# Nanobody variants against a gamma-glutamylcyclotransferase family protein

The target was a gamma-glutamylcyclotransferase family protein from a Planctomycetaceae bacterium.

Target sequence: MFPHDTPDPARTLIFAYGTLMRGECRHQYLDNQQFLGEALTLPKYRLVNCGTYPGLLDAPESGQSVYGEVWAVSAACKRVLDEVEGVDDKLYEARTVQLGSQFAASPVIAYFYLPDASALPVIDPDWRKFSST

Starting nanobody, numbered sequentially rather than by an antibody scheme: QVQLQESGGGLVQPGGSLRLSCAASGSLLDLNAVGWYRQPPGKQREWVATIVSLGITRYADSVKGRFAISRDNAKNTVYLQMNDLKPEDTAVYYCNAISLFGHSWGQGTQVTVSS

Folding the sequences together gives this model.
Amino acid sequence: MFPHDTPDPARTLIFAYGTLMRGECRHQYLDNQQFLGEALTLPKYRLVNCGTYPGLLDAPESGQSVYGEVWAVSAACKRVLDEVEGVDDKLYEARTVQLGSQFAASPVIAYFYLPDASALPVIDPDWRKFSST
Amino acid sequence: QVQLQESGGGLVQPGGSLRLSCAASGSLLDLNAVGWYRQPPGKQREWVATIVSLGITRYADSVKGRFAISRDNAKNTVYLQMNDLKPEDTAVYYCNAISLFGHSWGQGTQVTVSS
């Protein structure tokens, strides 16, 4: 007879493309969460430089594939991520992102930049190339 | 942790103006964003405006066109200029900052719009 396992809390898949990735300055917020793999978005997005952090934007007609990591996070972690990404402050919006490969059929959430980014520099869609200095 | 202190609240007639100040204990350049929230009497705190480190702003629909958020990096202070004030703008106004370590909040300053 198997004992009942503690039910796994509902987990959310997060696409980290910036400061939350491994080796980046906010990665500590993913401590004890499950890394599922690297991923590219469909070529429908754009990455911009927001200062010391990137912003993800929709670019459905002229976009690029953005590099990132997929993490499975607990409900508690998701709440912390929403807080530090300033979802209530209208800095970022948490919504689904379209990924390729093994994540194409999975509902994965990314944090999309909300402020007007029309004057911000477009950068390489791999934040690691920009942040390595 | 950054500490935030609001000032500039008070009593004003409808159609009047106030400017709120939020003085930060450290450099605004170390913050991802600074913003204002308000808590009307008997209601939950609601978002009003945000300014990011590069100066880009966003506003709640209810205040757009009437309120202007700005920052002075040399004084480490963020301002909320409130024009054409209405009775529904009556609230305690809180400054909030987002940093690497999450949110910091001020103590609040009362704004009362009453004829």
């Amino acid at each position: 007879m198997f004992p009942h396992d503690t039910p796994d809390p509902a987990r959310t898949l997060i696409f980290a493309y910036g400061t939350l990735m491994r080796g980046e300055c906010r990665h500590q917020y993913l401590d004890n969460q499950q890394f599922l793999g690297e991923a590219l978005t469909l070529p429908k997005y754009r990455l911009v430089n927001c200062g010391t952090y990137p912003g993800l934007l929709d670019a459905p007609e002229s976009g690029q594939s953005v590099y990132g990591e997929v993490w499975a996070v607990s409900a508690a972690c998701k709440r912390v991520l929403d807080e530090v990404e300033g979802v209530d402050d209208k800095l970022y919006e948490a919504r689904t992102v379209q990924l390729g490969s093994q994540f194409a059929a999975s509902p994965v959430i990314a944090y999309f930049y909300l402020p007007d980014a029309s004057a911000l520099p477009v950068i390489d869609p791999d934040w690691r190339k920009f942040s390595s200095t | 942790q950054v500490q935030l202190q609001e000032s500039g609240g008070g009593l004003v007639q409808p159609g009047g103006s106030l400017r709120l100040s939020c003085a930060a204990s450290g450099s605004l350049l170390d913050l991802n964003a600074v913003g204002w929230y308000r808590q009307p009497p008997g209601k939950q705190r609601e978002w009003v405006a945000t300014i990011v480190s590069l100066g880009i702003t966003r506003y709640a629909d209810s205040v757009k066109g009437r309120f202007a958020i700005s920052r002075d990096n040399a004084k480490n202070t963020v301002y909320l200029q409130m024009n054409d004030l209405k009775p529904e703008d009556t609230a305690v106004y809180y400054c909030n900052a987002i940093s690497l370590f999450g949110h910091s909040w001020g103590q609040g300053t009362q704004v009362t719009v009453s004829s």

All structures were modelled, and all effects on binding were predicted from those models rather than measured.

## Across the three CDRs

The first variant combined Arg58→Lys in CDR2 with Gly102→His in CDR3. Neither original residue had dependable contacts, because the starting nanobody could not be placed reliably on the target. Under these substitutions, predicted affinity went down. The placement stayed uncertain, so contacts offered no explanation.

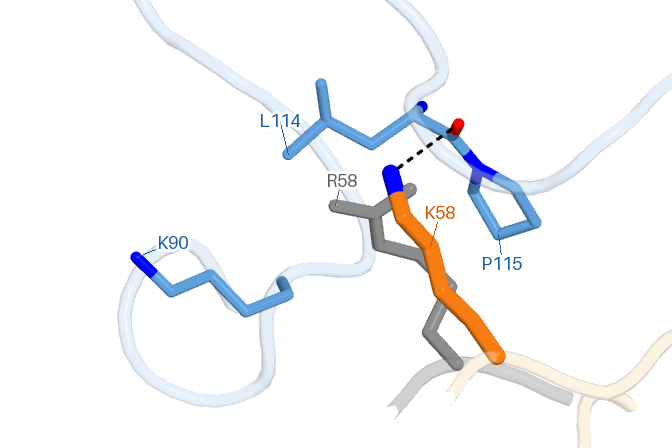
Arg58→Lys with target Lys90, Leu114 and Pro115, showing the old side chain in gray, the new one in orange and target residues in blue. Only one of the repeated predictions is pictured each time, with dashes for its possible hydrogen bonds; the description keeps to bonds found in a majority of the models.

Next came Asn32→Val in CDR1 and Ile98→Tyr in CDR3, both at positions without known partners. My guess from the prediction was that the pair weakened binding. No trustworthy interface emerged, and the two effects could not be separated.

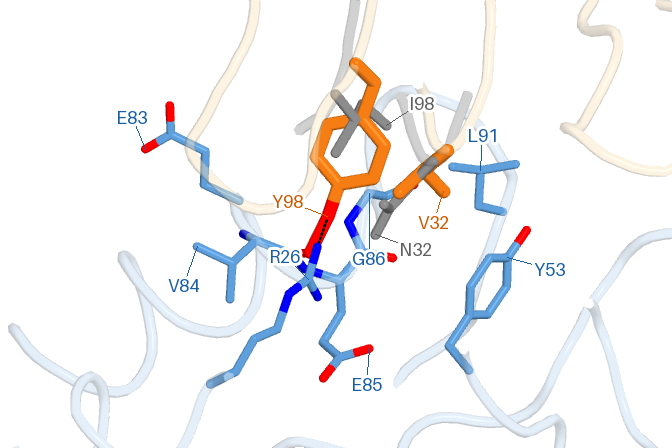
Asn32→Val and Ile98→Tyr with target residues including Arg26, Tyr53 and Val84.

Val52→Leu in CDR2 was paired with Gly102→Arg, again with no established contacts to lose. Given these substitutions, the model expected diminished binding. The added bulk and charge left the docking unresolved.

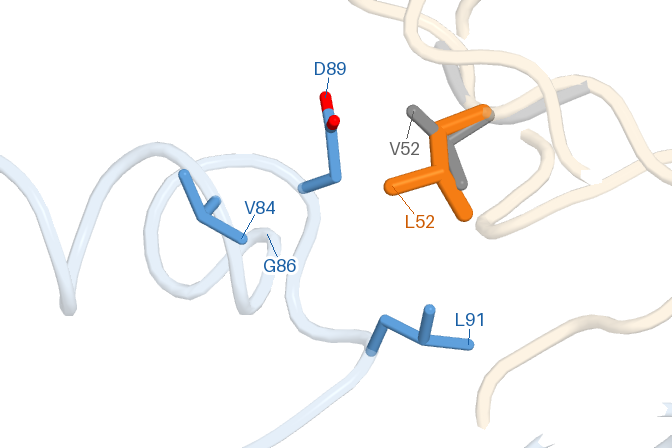
Val52→Leu with target Val84, Gly86, Asp89 and Leu91, the old binder laid onto the new pose.

Arg58→Asn and Leu100→Gly removed a charge from CDR2 and a hydrophobic side chain from CDR3, neither with a defined partner. Together they were expected to weaken binding. This variant also lacked a credible binding mode.

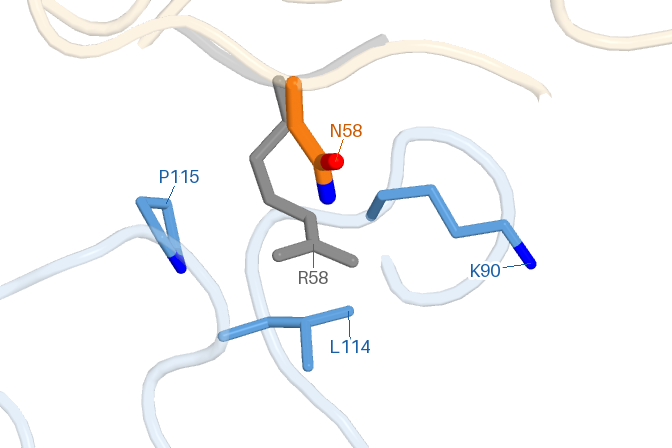
Arg58→Asn with target Lys90, Leu114 and Pro115.

Ile56→Lys in CDR2 and Ile98→Tyr replaced two isoleucines whose contacts were unknown. I called the pair a predicted loser for binding the target. Both variants carrying Tyr98 had now fallen behind, but neither tested it alone or gave a structure firm enough to interpret.

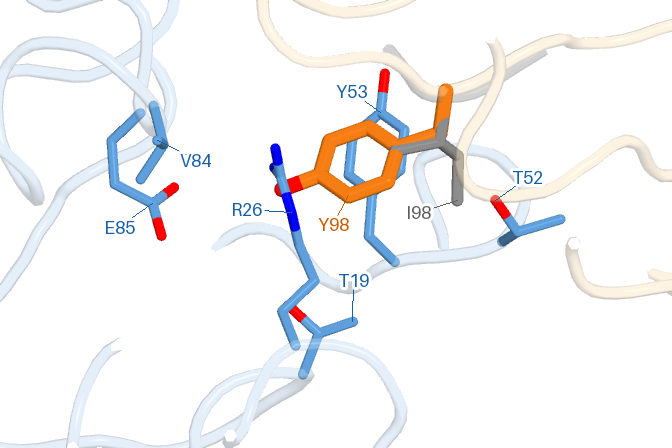
Ile98→Tyr with target residues including Arg26, Tyr53 and Val84, the old binder laid onto the new pose.

Thr50→Ser removed one methyl group from a CDR2 residue with no assigned contacts. Under this substitution, computed affinity fell. The orientation was still uncertain, and the starting sequence remained the current lead.

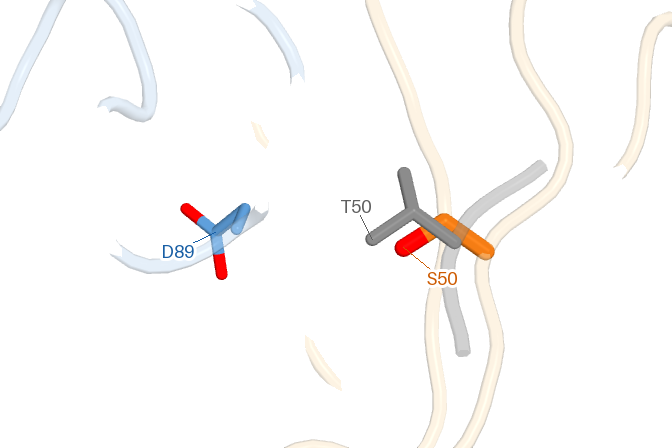
Thr50→Ser with target Asp89.

## CDR1 and CDR3

Ala33→Leu enlarged a small CDR1 side chain that had no identifiable partner. My reading of the prediction was that it greatly strengthened binding. The nanobody now docked convincingly, with Leu33 against target Asp89, in a helix, and Leu91, in the adjoining loop. Leucine probably reached a nonpolar surface that alanine was too short to cover. This variant became the current lead.

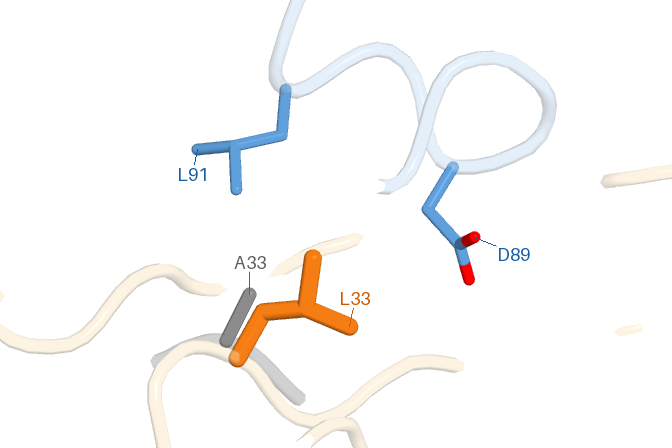
Ala33→Leu with target Asp89 and Leu91.

Asn32→Leu and Ile98→Leu followed. Asn32 had rested on target Tyr53, and Ile98 on target Val84. Given both substitutions, the model expected much improved binding.

The leucines kept those same partners, while the surroundings shifted. The backbone of binder Leu100 gained a hydrogen bond to target Arg26, and binder His103 settled against target Asp89. Binder Tyr37, Val52 and Leu54 lost their packing on target Asp89, Leu91 and Gly51, respectively. Leucine may have suited the Tyr53 ring better than a polar amide did, or fitted Val84 better than isoleucine did, but neither substitution was tested alone. Both were carried forward.

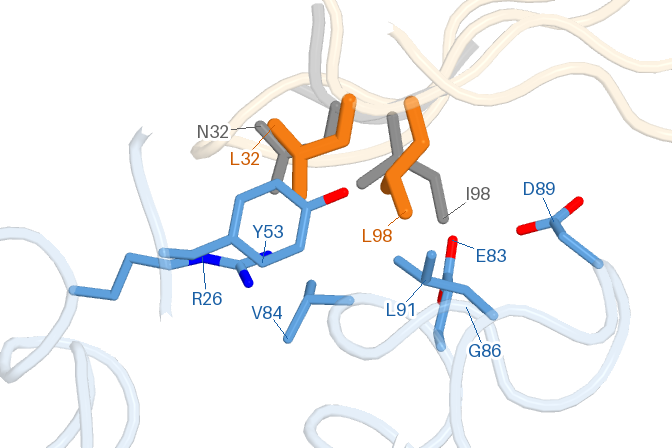
Asn32→Leu and Ile98→Leu with target residues including Tyr53, Val84 and Asp89.

## CDR2 and the target surface around Pro115

Arg58→Ser shortened a side chain that had lain against target Lys90, Leu114 and Pro115 and hydrogen-bonded to the Leu114 backbone. The substitution was expected to improve binding. Ser58 only grazed Pro115, while binder Leu54 regained its contact with target Gly51. Removing a bulky positive group beside Lys90 may have eased repulsion or let CDR2 settle. The earlier Arg58→Asn had also removed that charge, but alongside Leu100→Gly in an undocked design, so it was not a clean comparison. Ser58 joined the current lead.

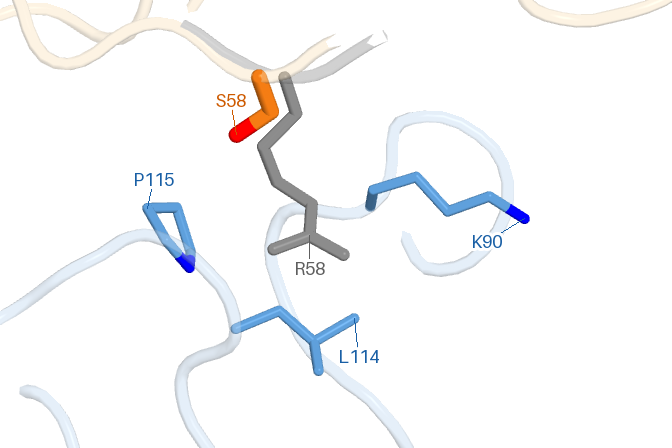
Arg58→Ser with target Lys90, Leu114 and Pro115.

Ile56→Asn put an amide in place of a side chain that covered Pro115, Asp116 and Leu120 in a target loop. I judged it a heavy loser in predicted binding. Asn56 formed a hydrogen bond to the Asp116 backbone but gave up the packing. One polar bond apparently could not replace nonpolar cover over proline and leucine, so Ile56 stayed.

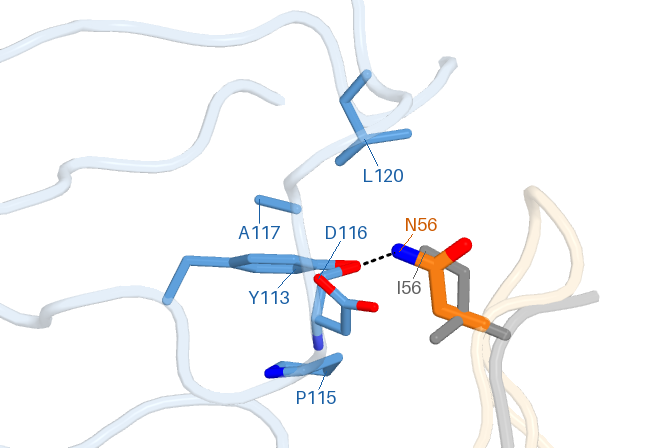
Ile56→Asn with target residues including Pro115, Asp116 and Leu120.

## CDR3 and the acidic helical patch

Leu98→Asp was combined with Leu100→Ile. Leu98 had touched target Val84, while Leu100 had leaned on target Arg26 and made a backbone hydrogen bond to target Tyr29. Under this pair, predicted affinity dropped sharply. The nanobody no longer had a reliable placement. An aspartate near target Glu83, Glu85 and Asp89 was a plausible source of repulsion, though the different branching of Ile100 could also have contributed. Neither was kept.

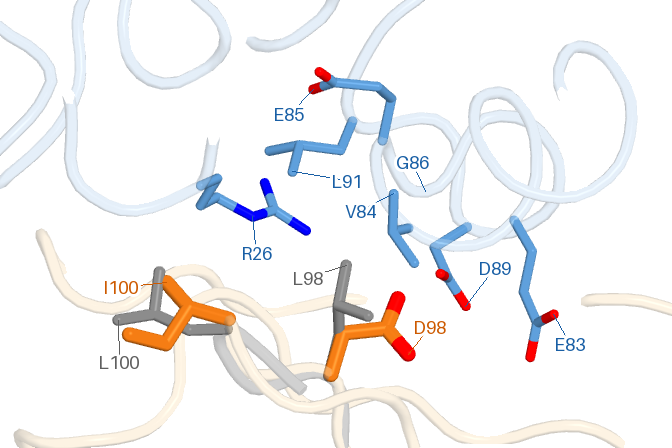
Leu98→Asp and Leu100→Ile with target residues including Arg26, Glu83, Val84 and Asp89, the variant laid onto the earlier design's pose.

His103→Tyr altered a CDR3 residue that sat against target Glu83 and Asp89 and hydrogen-bonded to Asp89. My guess from the model was that it weakened binding considerably. Tyr103 preserved all those contacts. Elsewhere, binder Val52 gained packing on target Leu91, and framework Tyr37 lost its hydrogen bond to the Asp89 backbone. The larger ring may have disturbed the bonding around Asp89, but the contacts did not fully explain so large a loss. His103 was retained.

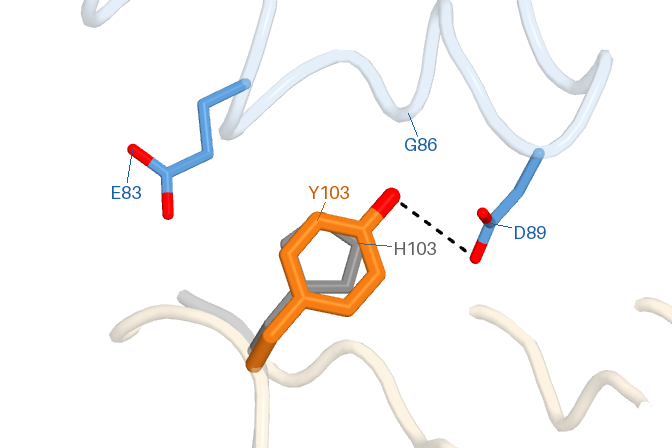
His103→Tyr with target Glu83, Gly86 and Asp89.

## CDR2 and CDR3 side chains near Pro115, Val84 and Gly51

Val52→Ile added a carbon to a CDR2 residue that only brushed target Tyr53, Leu91, Tyr113 and Pro115. Given this substitution, the model expected poorer binding. Ile52 pressed on Pro115, but binder Leu54 came away from target Gly51. The extra bulk may have displaced the loop, an idea compatible with the earlier paired Val52→Leu variant. The current lead kept valine.

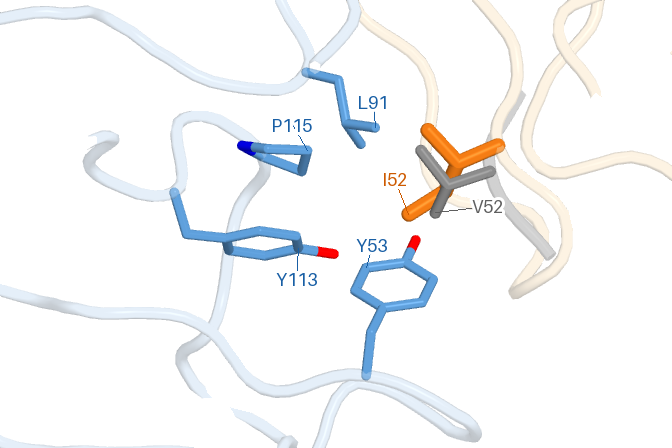
Val52→Ile with target Tyr53, Leu91, Tyr113 and Pro115.

Leu98→Arg placed a positive charge where leucine had met target Val84. It was expected to weaken binding greatly. Arg98 formed salt bridges with target Glu83 and Asp89, hydrogen-bonded to the Glu83 backbone and lay against Gly86, and binder Phe101 gained contact with target Tyr29.

However, the Val84 packing disappeared. So did binder Asn96's hydrogen bond to target Asp89, binder Leu100's backbone bond to target Tyr29, and binder Leu54's contact with target Gly51. Arginine seemed to win its salt bridges at the expense of the wider fit. With variants carrying either charge faring badly, position 98 appeared to need a compact nonpolar residue, and Leu98 stayed.

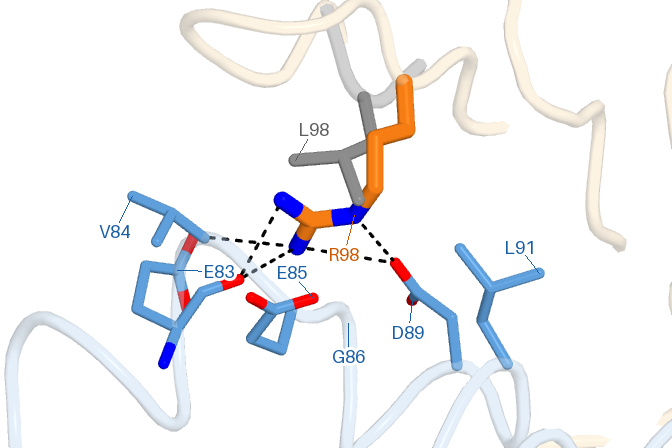
Leu98→Arg with target residues including Glu83, Val84, Gly86 and Asp89.

Leu54→Tyr was paired with Gly102→Arg. Leu54 had rested on target Cys50 and Gly51, while Gly102 had lightly touched target Tyr29 and Val84. I rated the pair a loser for predicted binding. Tyr54 kept both contacts and also reached target Leu120, whereas Arg102 found no lasting partner. The contacts did not explain the decline. Every variant replacing Gly102 had lost ground, but each carried a second substitution, so a need for glycine remained unproven. Neither change was adopted.

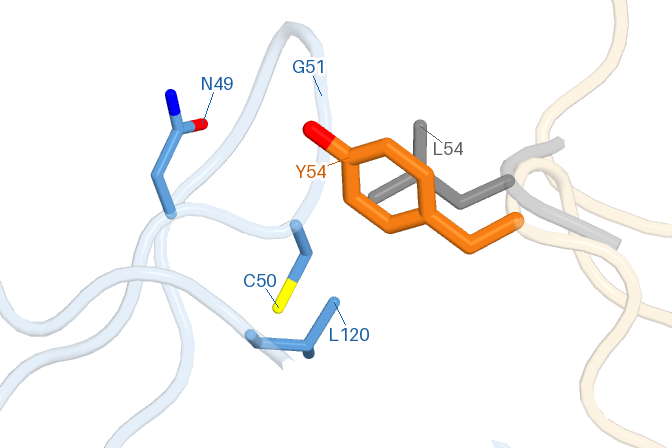
Leu54→Tyr with target Asn49, Cys50, Gly51 and Leu120.

## The interface as a whole

The best design carried Asn32→Leu, Ala33→Leu, Arg58→Ser and Ile98→Leu. It had a confidently modelled interface and was predicted to bind far better than the starting nanobody.

Final sequence: QVQLQESGGGLVQPGGSLRLSCAASGSLLDLLLVGWYRQPPGKQREWVATIVSLGITSYADSVKGRFAISRDNAKNTVYLQMNDLKPEDTAVYYCNALSLFGHSWGQGTQVTVSS

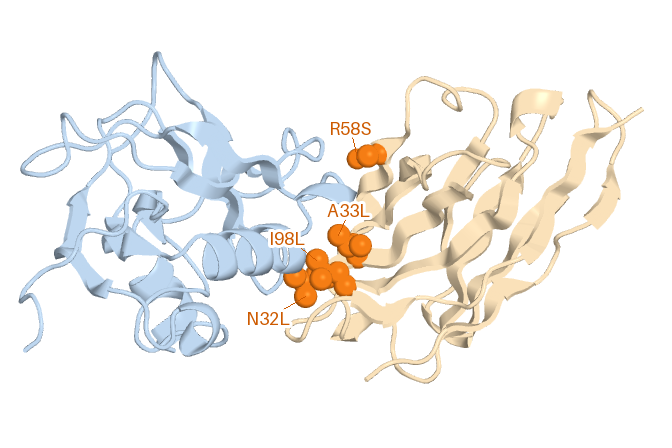
The whole final complex, with the target in pale blue, the binder in pale orange and side chains that differ from the start as orange spheres.

The predictions favored a binder organized around target Asp89. Binder Tyr37, Asn96 and His103 hydrogen-bonded to its side chain, Tyr37 and Thr50 bonded to its backbone, and framework Trp47 lay against it and target Lys90.

Around that polar center, they favored medium-sized aliphatic side chains: binder Leu33 on target Asp89 and Leu91, Leu32 on Tyr53, Leu98 on Val84, and Ile56 across Pro115, Asp116 and Leu120. Binder Leu54 on target Cys50 and Gly51, and Leu100 on target Arg26, completed the packing. At binder position 58, near target Lys90, small neutral serine was preferred to arginine.

The predictions argued against charge at binder position 98, a polar replacement at 56, and extra bulk at 52 or 103. New hydrogen bonds and salt bridges did not pay off where they displaced nonpolar packing or the existing bonds around target Asp89.